# Covering a Basic, Polar Patch: Mutations in a Five-Helix Minibinder

The target is an XRE family transcriptional regulator from bacteria, a family whose members typically bind DNA through a helix-turn-helix domain. The site poses a chemical problem. It is rich in positive charge (K7, R10, K11, K18, K38), and much of the rest is polar (T16, Q17, Q19, S27, T28, S32, T36), with only a little greasy surface, such as V15 and M29. A binder has to answer the charge and still find something to rest against.

Target sequence: MFGDYFKELRKSKDVTQKQIADAIGKSTMLISGIETGKNGPFTEADLESVSEVLSLSEVEKKQLFIEAAKAKGTLPIHLLDYVIKHDEVFCLLEILAQRKLEGTSLTEIVRYAKEIE

Starting binder sequence: SSKEEMLSLVKELLSLVEPEYADKEFENLRDDVEMDPGYSPKDMLQYVIEFMEEYRPEYASELEEAKEKAETDQEYINIVRDLVNLLQ

Every structure and outcome here is computed by a prediction model, and none has been tested at the bench. Each mutant is compared with the working design, which at first is the starting binder.

## Helices 2 and 3 over the basic patch

Is the triple mutant K24L, D32N, E54K an upgrade?

Prediction: No, a large downgrade. The working design stays as it is. In it, binder K24 rests against target T36, D32 contacts T16 and Q17 and hydrogen-bonds to the backbone of Q17 and K18, and E54 forms a salt bridge with K38. With all three changed, the binder no longer has a reliable predicted placement. E54K sets a positive charge where a negative one faced a lysine, which probably hurts, but the mutant cannot say which mutation matters most.

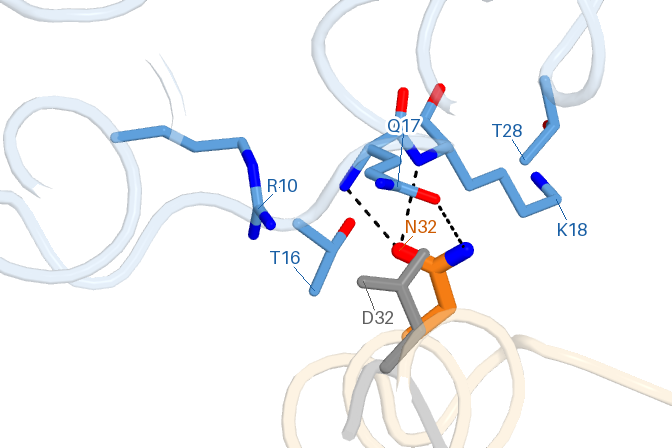
Close-up of D32N, with the old side chain in gray, the new one in orange and target residues R10, T16, Q17, K18 and T28 in blue. Dashes in these pictures mark polar contacts in a single prediction; the text counts only contacts that most of the models share.

Would D32A strengthen how the binder grips the target?

Prediction: No, it weakens the grip severely, and the working design is unchanged. This mutation stands alone. D32, on helix 2, touches T16 and Q17 and hydrogen-bonds to the backbone of Q17 and K18. Alanine's small, nonpolar side chain can make no such hydrogen bonds, which is the likely reason the predicted interface falls apart.

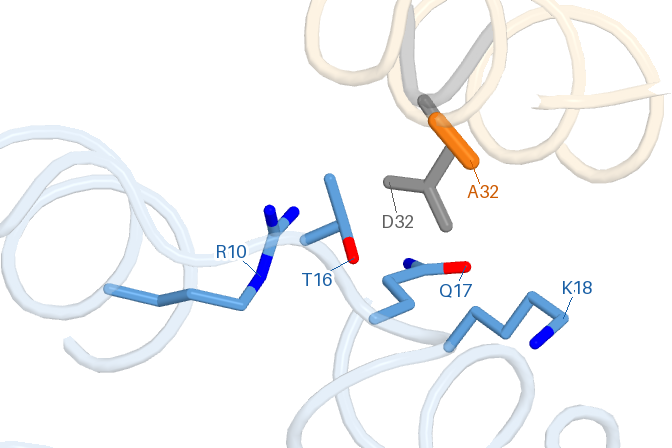
Close-up of D32A, laid onto the earlier design's pose, with target residues R10, T16, Q17 and K18.

Does the combination N28H, D31R, E50R compromise binding relative to the working design?

Prediction: Yes, it compromises it badly, so nothing is carried forward. On helix 2, N28 hydrogen-bonds to K7 and lies against Q17, while D31 forms a salt bridge with K11. On helix 3, E50 contacts S27 and hydrogen-bonds to the backbone of T28. None of these contacts survives with confidence. Two acids become arginines on an already basic surface, so charge repulsion is a reasonable suspect, though the three effects cannot be separated.

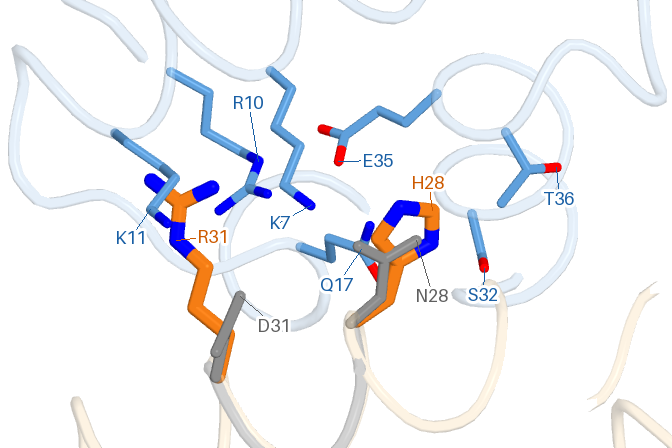
Close-up of N28H and D31R, laid onto the earlier design's pose, with target residues K7, R10, K11, Q17, S32, E35 and T36.

## Helix 2 beside S32

Would you expect E25R to help this binder engage the target?

Prediction: Yes, it should help, and R25 joins the working design. E25 hydrogen-bonds to S32, and the longer arginine keeps that bond. Elsewhere, binder E18 gains a salt bridge with K38 and Y21 now reaches T36, while E50 loses its contact with S27. The new E18 pairing may account for part of the gain. Counting charges alone would not suggest adding an arginine here.

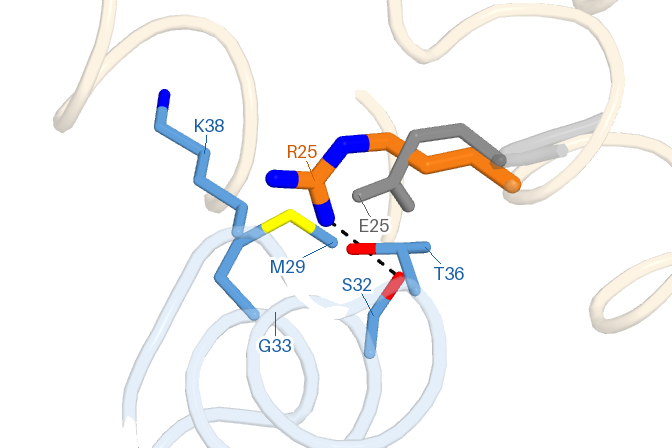
Close-up of E25R, with target residues M29, S32, G33, T36 and K38.

## Helix 1 and the loop after helix 2

How would you describe the impact of S2N, V10I and S15L together on binding?

Prediction: Positive, most likely, and all three mutations are carried forward. They lie on helix 1, and none of these residues has a steady contact with the target before or after. The interface shifts all the same: K24 gains a salt bridge with D4 and N28 now leans on K7, but N28 and D32 lose their contact with Q17, and D32 loses its hydrogen bond to the backbone of K18. These mixed changes do not explain the improvement, and no single mutation can claim it.

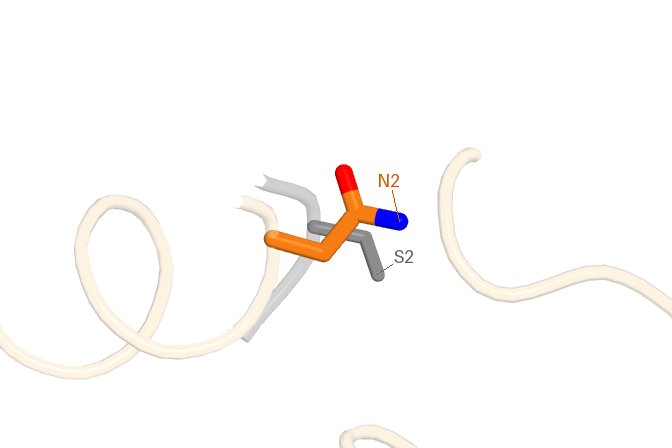
Close-up of S2N, with no target residue close enough to be drawn.

Does the D36R variant retain less affinity for the target than the working design?

Prediction: Yes, it retains less, so D36 stays. D36, in the loop after helix 2, makes only slight contact with T16 and Q19. Arginine does much more: it forms a salt bridge with D14, hydrogen-bonds to that residue's backbone and to Q19, and lies against D14 and T16. Yet Y39 loses its contact with K18, and that loss may outweigh the gains. New contacts do not guarantee a better design.

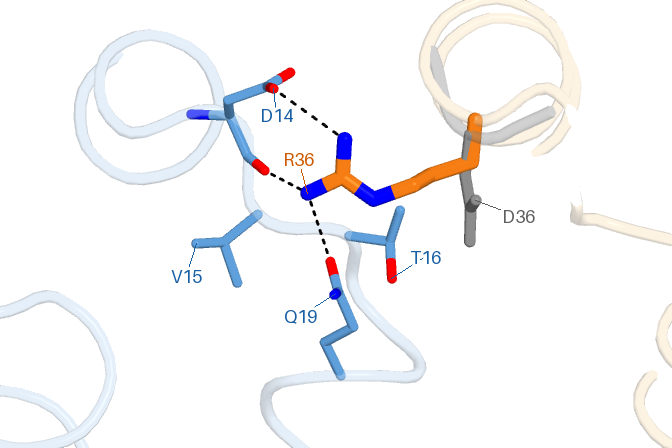
Close-up of D36R, with target residues D14, V15, T16 and Q19.

## Around T16, K18 and S32

Is the triple mutant D32E, M35S, D43E an upgrade?

Prediction: No, a large downgrade, and the working design stands. There, D32 pairs with R10, touches T16 and hydrogen-bonds to the backbone of Q17. M35 covers D14, V15 and T16, and D43, on helix 3, sits against K18. The mutant has no dependable predicted interface. Both glutamates keep the negative charge but are longer, whereas M35S trades a large nonpolar side chain for a small polar one. That lost coverage probably contributes, though the share of each mutation is unknown.

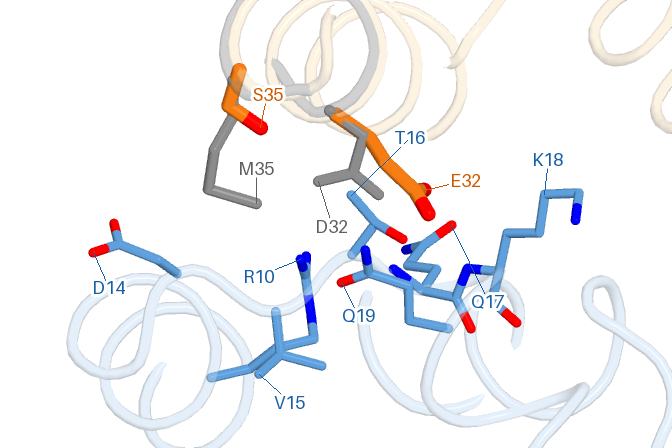
Close-up of D32E and M35S, laid onto the earlier design's pose, with target residues R10, D14, V15, T16, Q17, K18 and Q19.

Would R25Q strengthen how the binder grips the target?

Prediction: No, binding stays roughly where it was, and R25 is kept. Glutamine gives up the hydrogen bond to S32 for glancing contact with M29, S32 and T36. D32 regains Q17 and the backbone of K18, but the salt bridges E18 to K38 and D31 to K7 disappear, as does a hydrogen bond from E50 to T28. Gains and losses plausibly cancel.

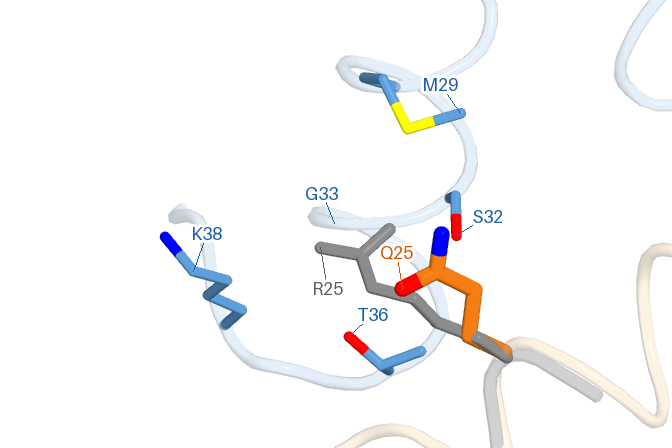
Close-up of R25Q, with target residues M29, S32, G33, T36 and K38.

## From K38 to K7, and across to helix 3

Does the combination E18Q, N28G, D32I compromise binding relative to the working design?

Prediction: Yes, and heavily, so none of it is adopted. E18, in the loop before helix 2, pairs with K38. N28 hydrogen-bonds to K7 and rests on it, and D32 holds R10, T16 and the backbone of Q17. The mutant loses any trustworthy placement. Two negative charges vanish from a basic site, a likely cause, but this mutant alone does not show how the blame divides.

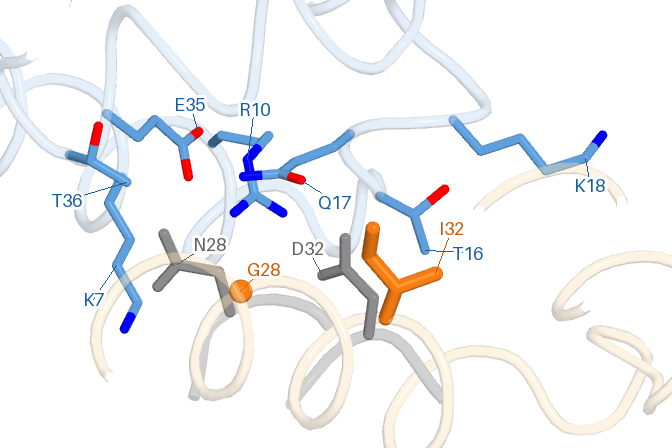
Close-up of D32I and N28G, laid onto the earlier design's pose, with target residues K7, R10, T16, Q17, K18, E35 and T36.

Would you expect E27P, Y39L and E54R together to help this binder engage the target?

Prediction: No, they should hinder engagement strongly, and the working design is retained. E27, on helix 2, only grazes K7, and E54, on helix 3, only grazes M29, while Y39 lies against K18. No confident interface remains. Proline tends to disrupt helices, so E27P may do damage beyond its own small contact, but the three mutations are not tested apart.

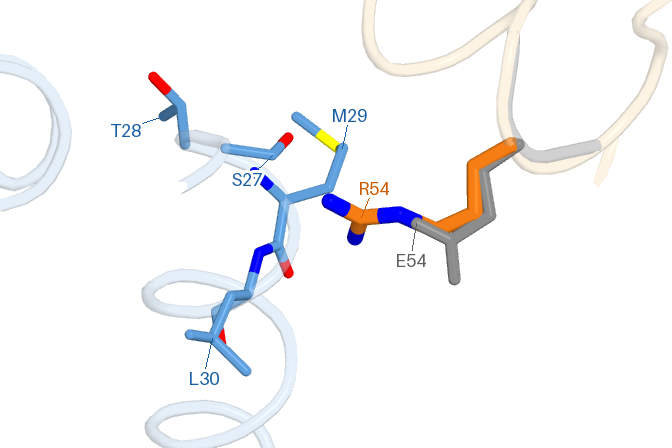
Close-up of E54R, laid onto the earlier design's pose, with target residues S27, T28, M29 and L30.

How would you describe the impact of N28R, D32N and Y47K together on binding?

Prediction: Strongly negative, most likely, and the working design does not change. N28 contacts K7, D32 serves R10, T16 and the backbone of Q17, and Y47, on helix 3, covers T28 and M29. All of this is lost as a credible interface. The mutant adds two positive charges and removes a negative one over a basic patch, which probably works against it. The individual effects remain tangled.

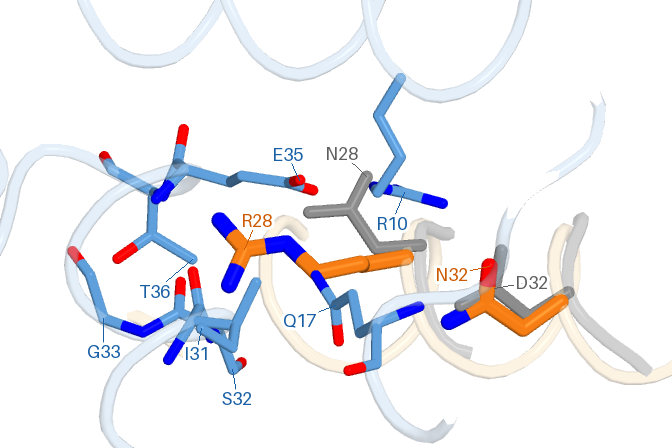
Close-up of N28R and D32N, laid onto the earlier design's pose, with target residues R10, Q17, I31, S32, G33, E35 and T36.

Does the N28G variant retain less affinity for the target than the working design?

Prediction: No, it holds more, and G28 enters the working design. Glycine abandons N28's contacts with K7 and only brushes Q17. Meanwhile D32 regains Q17 and the backbone of K18, and E50 hydrogen-bonds to S27, though K24 loses its salt bridge with D4. Removing a side chain may let neighbors settle better. The result also suggests that the earlier failure of E18Q, N28G, D32I does not come from N28G by itself.

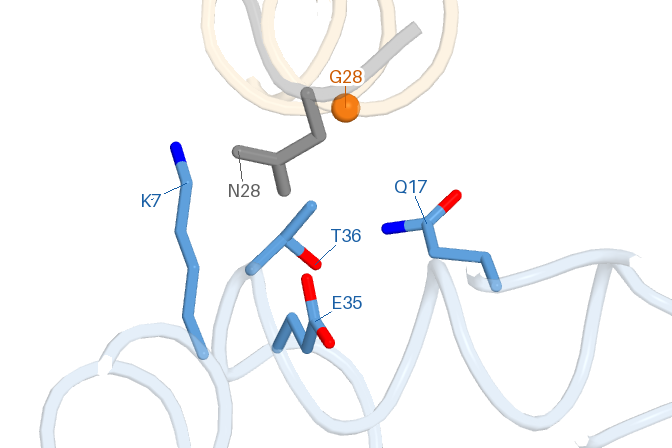
Close-up of N28G, with target residues K7, Q17, E35 and T36.

## Around K38 and away from the interface

Is R56D an upgrade?

Prediction: No, more of a sidegrade, so R56 stays. This loop residue has no steady target contact in either form. Nearby, E54 gains a salt bridge with K38, but Y55 loses its contact with that lysine and R25 comes close to it, like charge facing like. These shifts seem to balance.

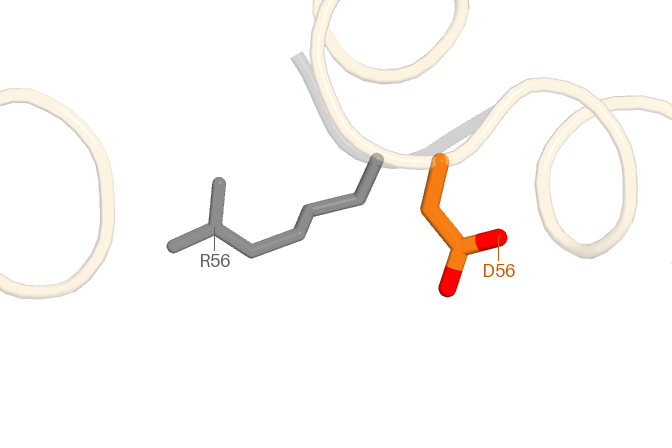
Close-up of R56D, with no target residue close enough to be drawn.

Would L45A strengthen how the binder grips the target?

Prediction: No, binding stays roughly where it was, and L45 is kept. L45 is on helix 3 but has no steady contact with the target, and neither does the smaller alanine. No other contact changes, which fits the flat result.

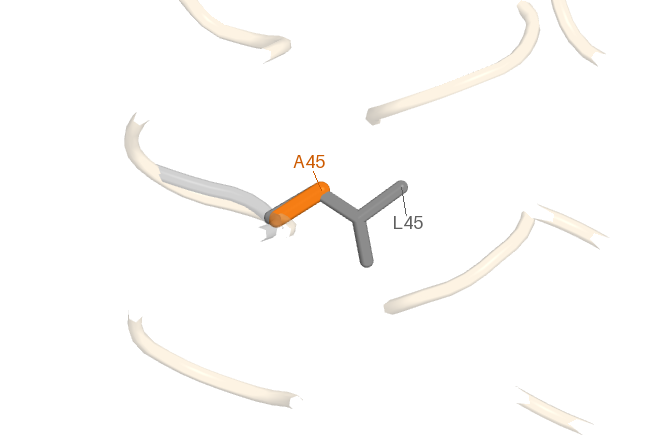
Close-up of L45A, with no target residue close enough to be drawn.

Does Y21D compromise binding relative to the working design?

Prediction: Yes, it compromises it, and Y21 remains. On helix 2, Y21 lies against K38. Aspartate has the opposite charge to that lysine, yet it makes only faint contact with T36 and K38. E50 also swaps its hydrogen bond to S27 for simple contact. The likely lesson is size: a small acid does not replace the surface a tyrosine covers.

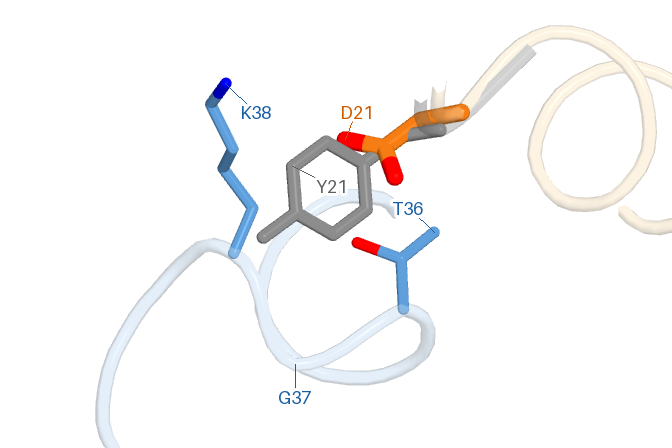
Close-up of Y21D, with target residues T36, G37 and K38.

Would you expect Y55F, E64R and K69A together to help this binder engage the target?

Prediction: No, engagement seems unaffected, and the working design holds. Y55, on helix 3, rests against K38, and phenylalanine does the same, so the aromatic ring probably matters more than the hydroxyl. E64 and K69, on helix 4, have no steady target contact before or after mutation. E50 loses its hydrogen bond to S27, and R25 moves close to K38, without a visible penalty overall.

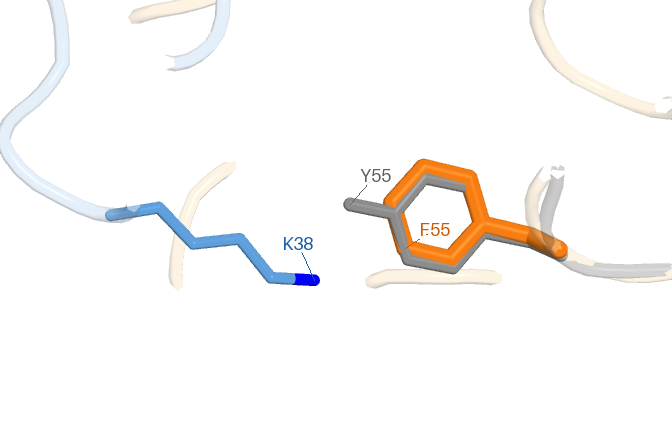
Close-up of Y55F, with target residue K38.

How would you describe the impact of L87Y on binding?

Prediction: Negligible, most likely, so L87 stays. This helix 5 residue has no steady target contact, and the tyrosine finds none. Around K38, E54 gains a salt bridge, Y55 loses its contact and R25 draws near. As with R56D, the changes appear to offset one another.

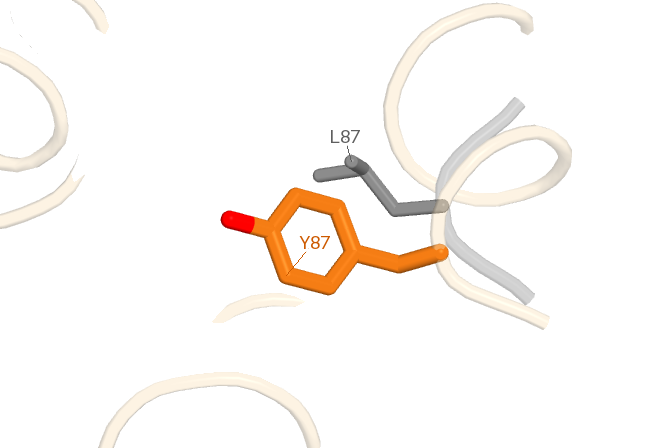
Close-up of L87Y, with no target residue close enough to be drawn.

## The whole interface

The best design overall is the working design with S2N, V10I, S15L, E25R and N28G. It is predicted to be far better than the starting binder.

Final binder sequence: SNKEEMLSLIKELLLLVEPEYADKRFEGLRDDVEMDPGYSPKDMLQYVIEFMEEYRPEYASELEEAKEKAETDQEYINIVRDLVNLLQ

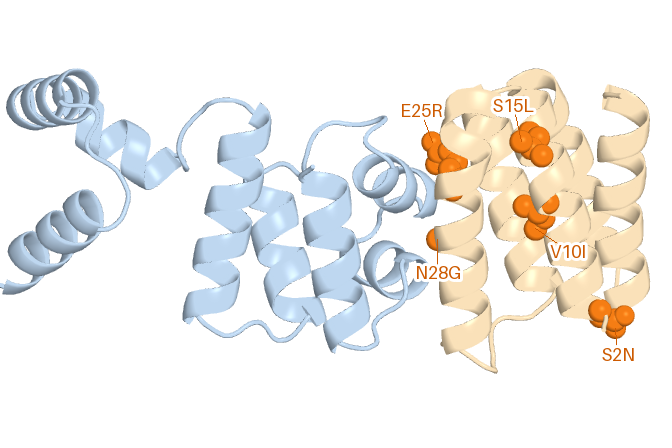
The whole final complex, with the target in pale blue, the binder in pale orange and the side chains that differ from the start as orange spheres.

## What this target wants from a binder

The predictions favor acids placed against the basic patch. D32 is the clearest case: in the final design it reaches R10, T16, Q17 and K18, and D32A alone is ruinous. Asparagine, isoleucine and glutamate also fail there, but always beside other mutations. E18 facing K38, E27 facing K7 and D31 facing K11 follow the same logic, with less direct evidence.

They also favor broad side chains between the charges. Y21 needs its bulk over K38, and position 55 seems to accept either tyrosine or phenylalanine. M35 over V15, Y39 over K18, and Y47 and F51 over M29 look useful too, though the first three are mutated only in groups and F51 never is.

The predictions advise against adding positive charge by habit: D36R is worse, and D31R, E50R, N28R and Y47K appear only in failing combinations. Position 25 is the exception, where arginine beats glutamate and glutamine does about as well as arginine. At position 28, glycine is favored over asparagine, a reminder that a contact can be worth giving up.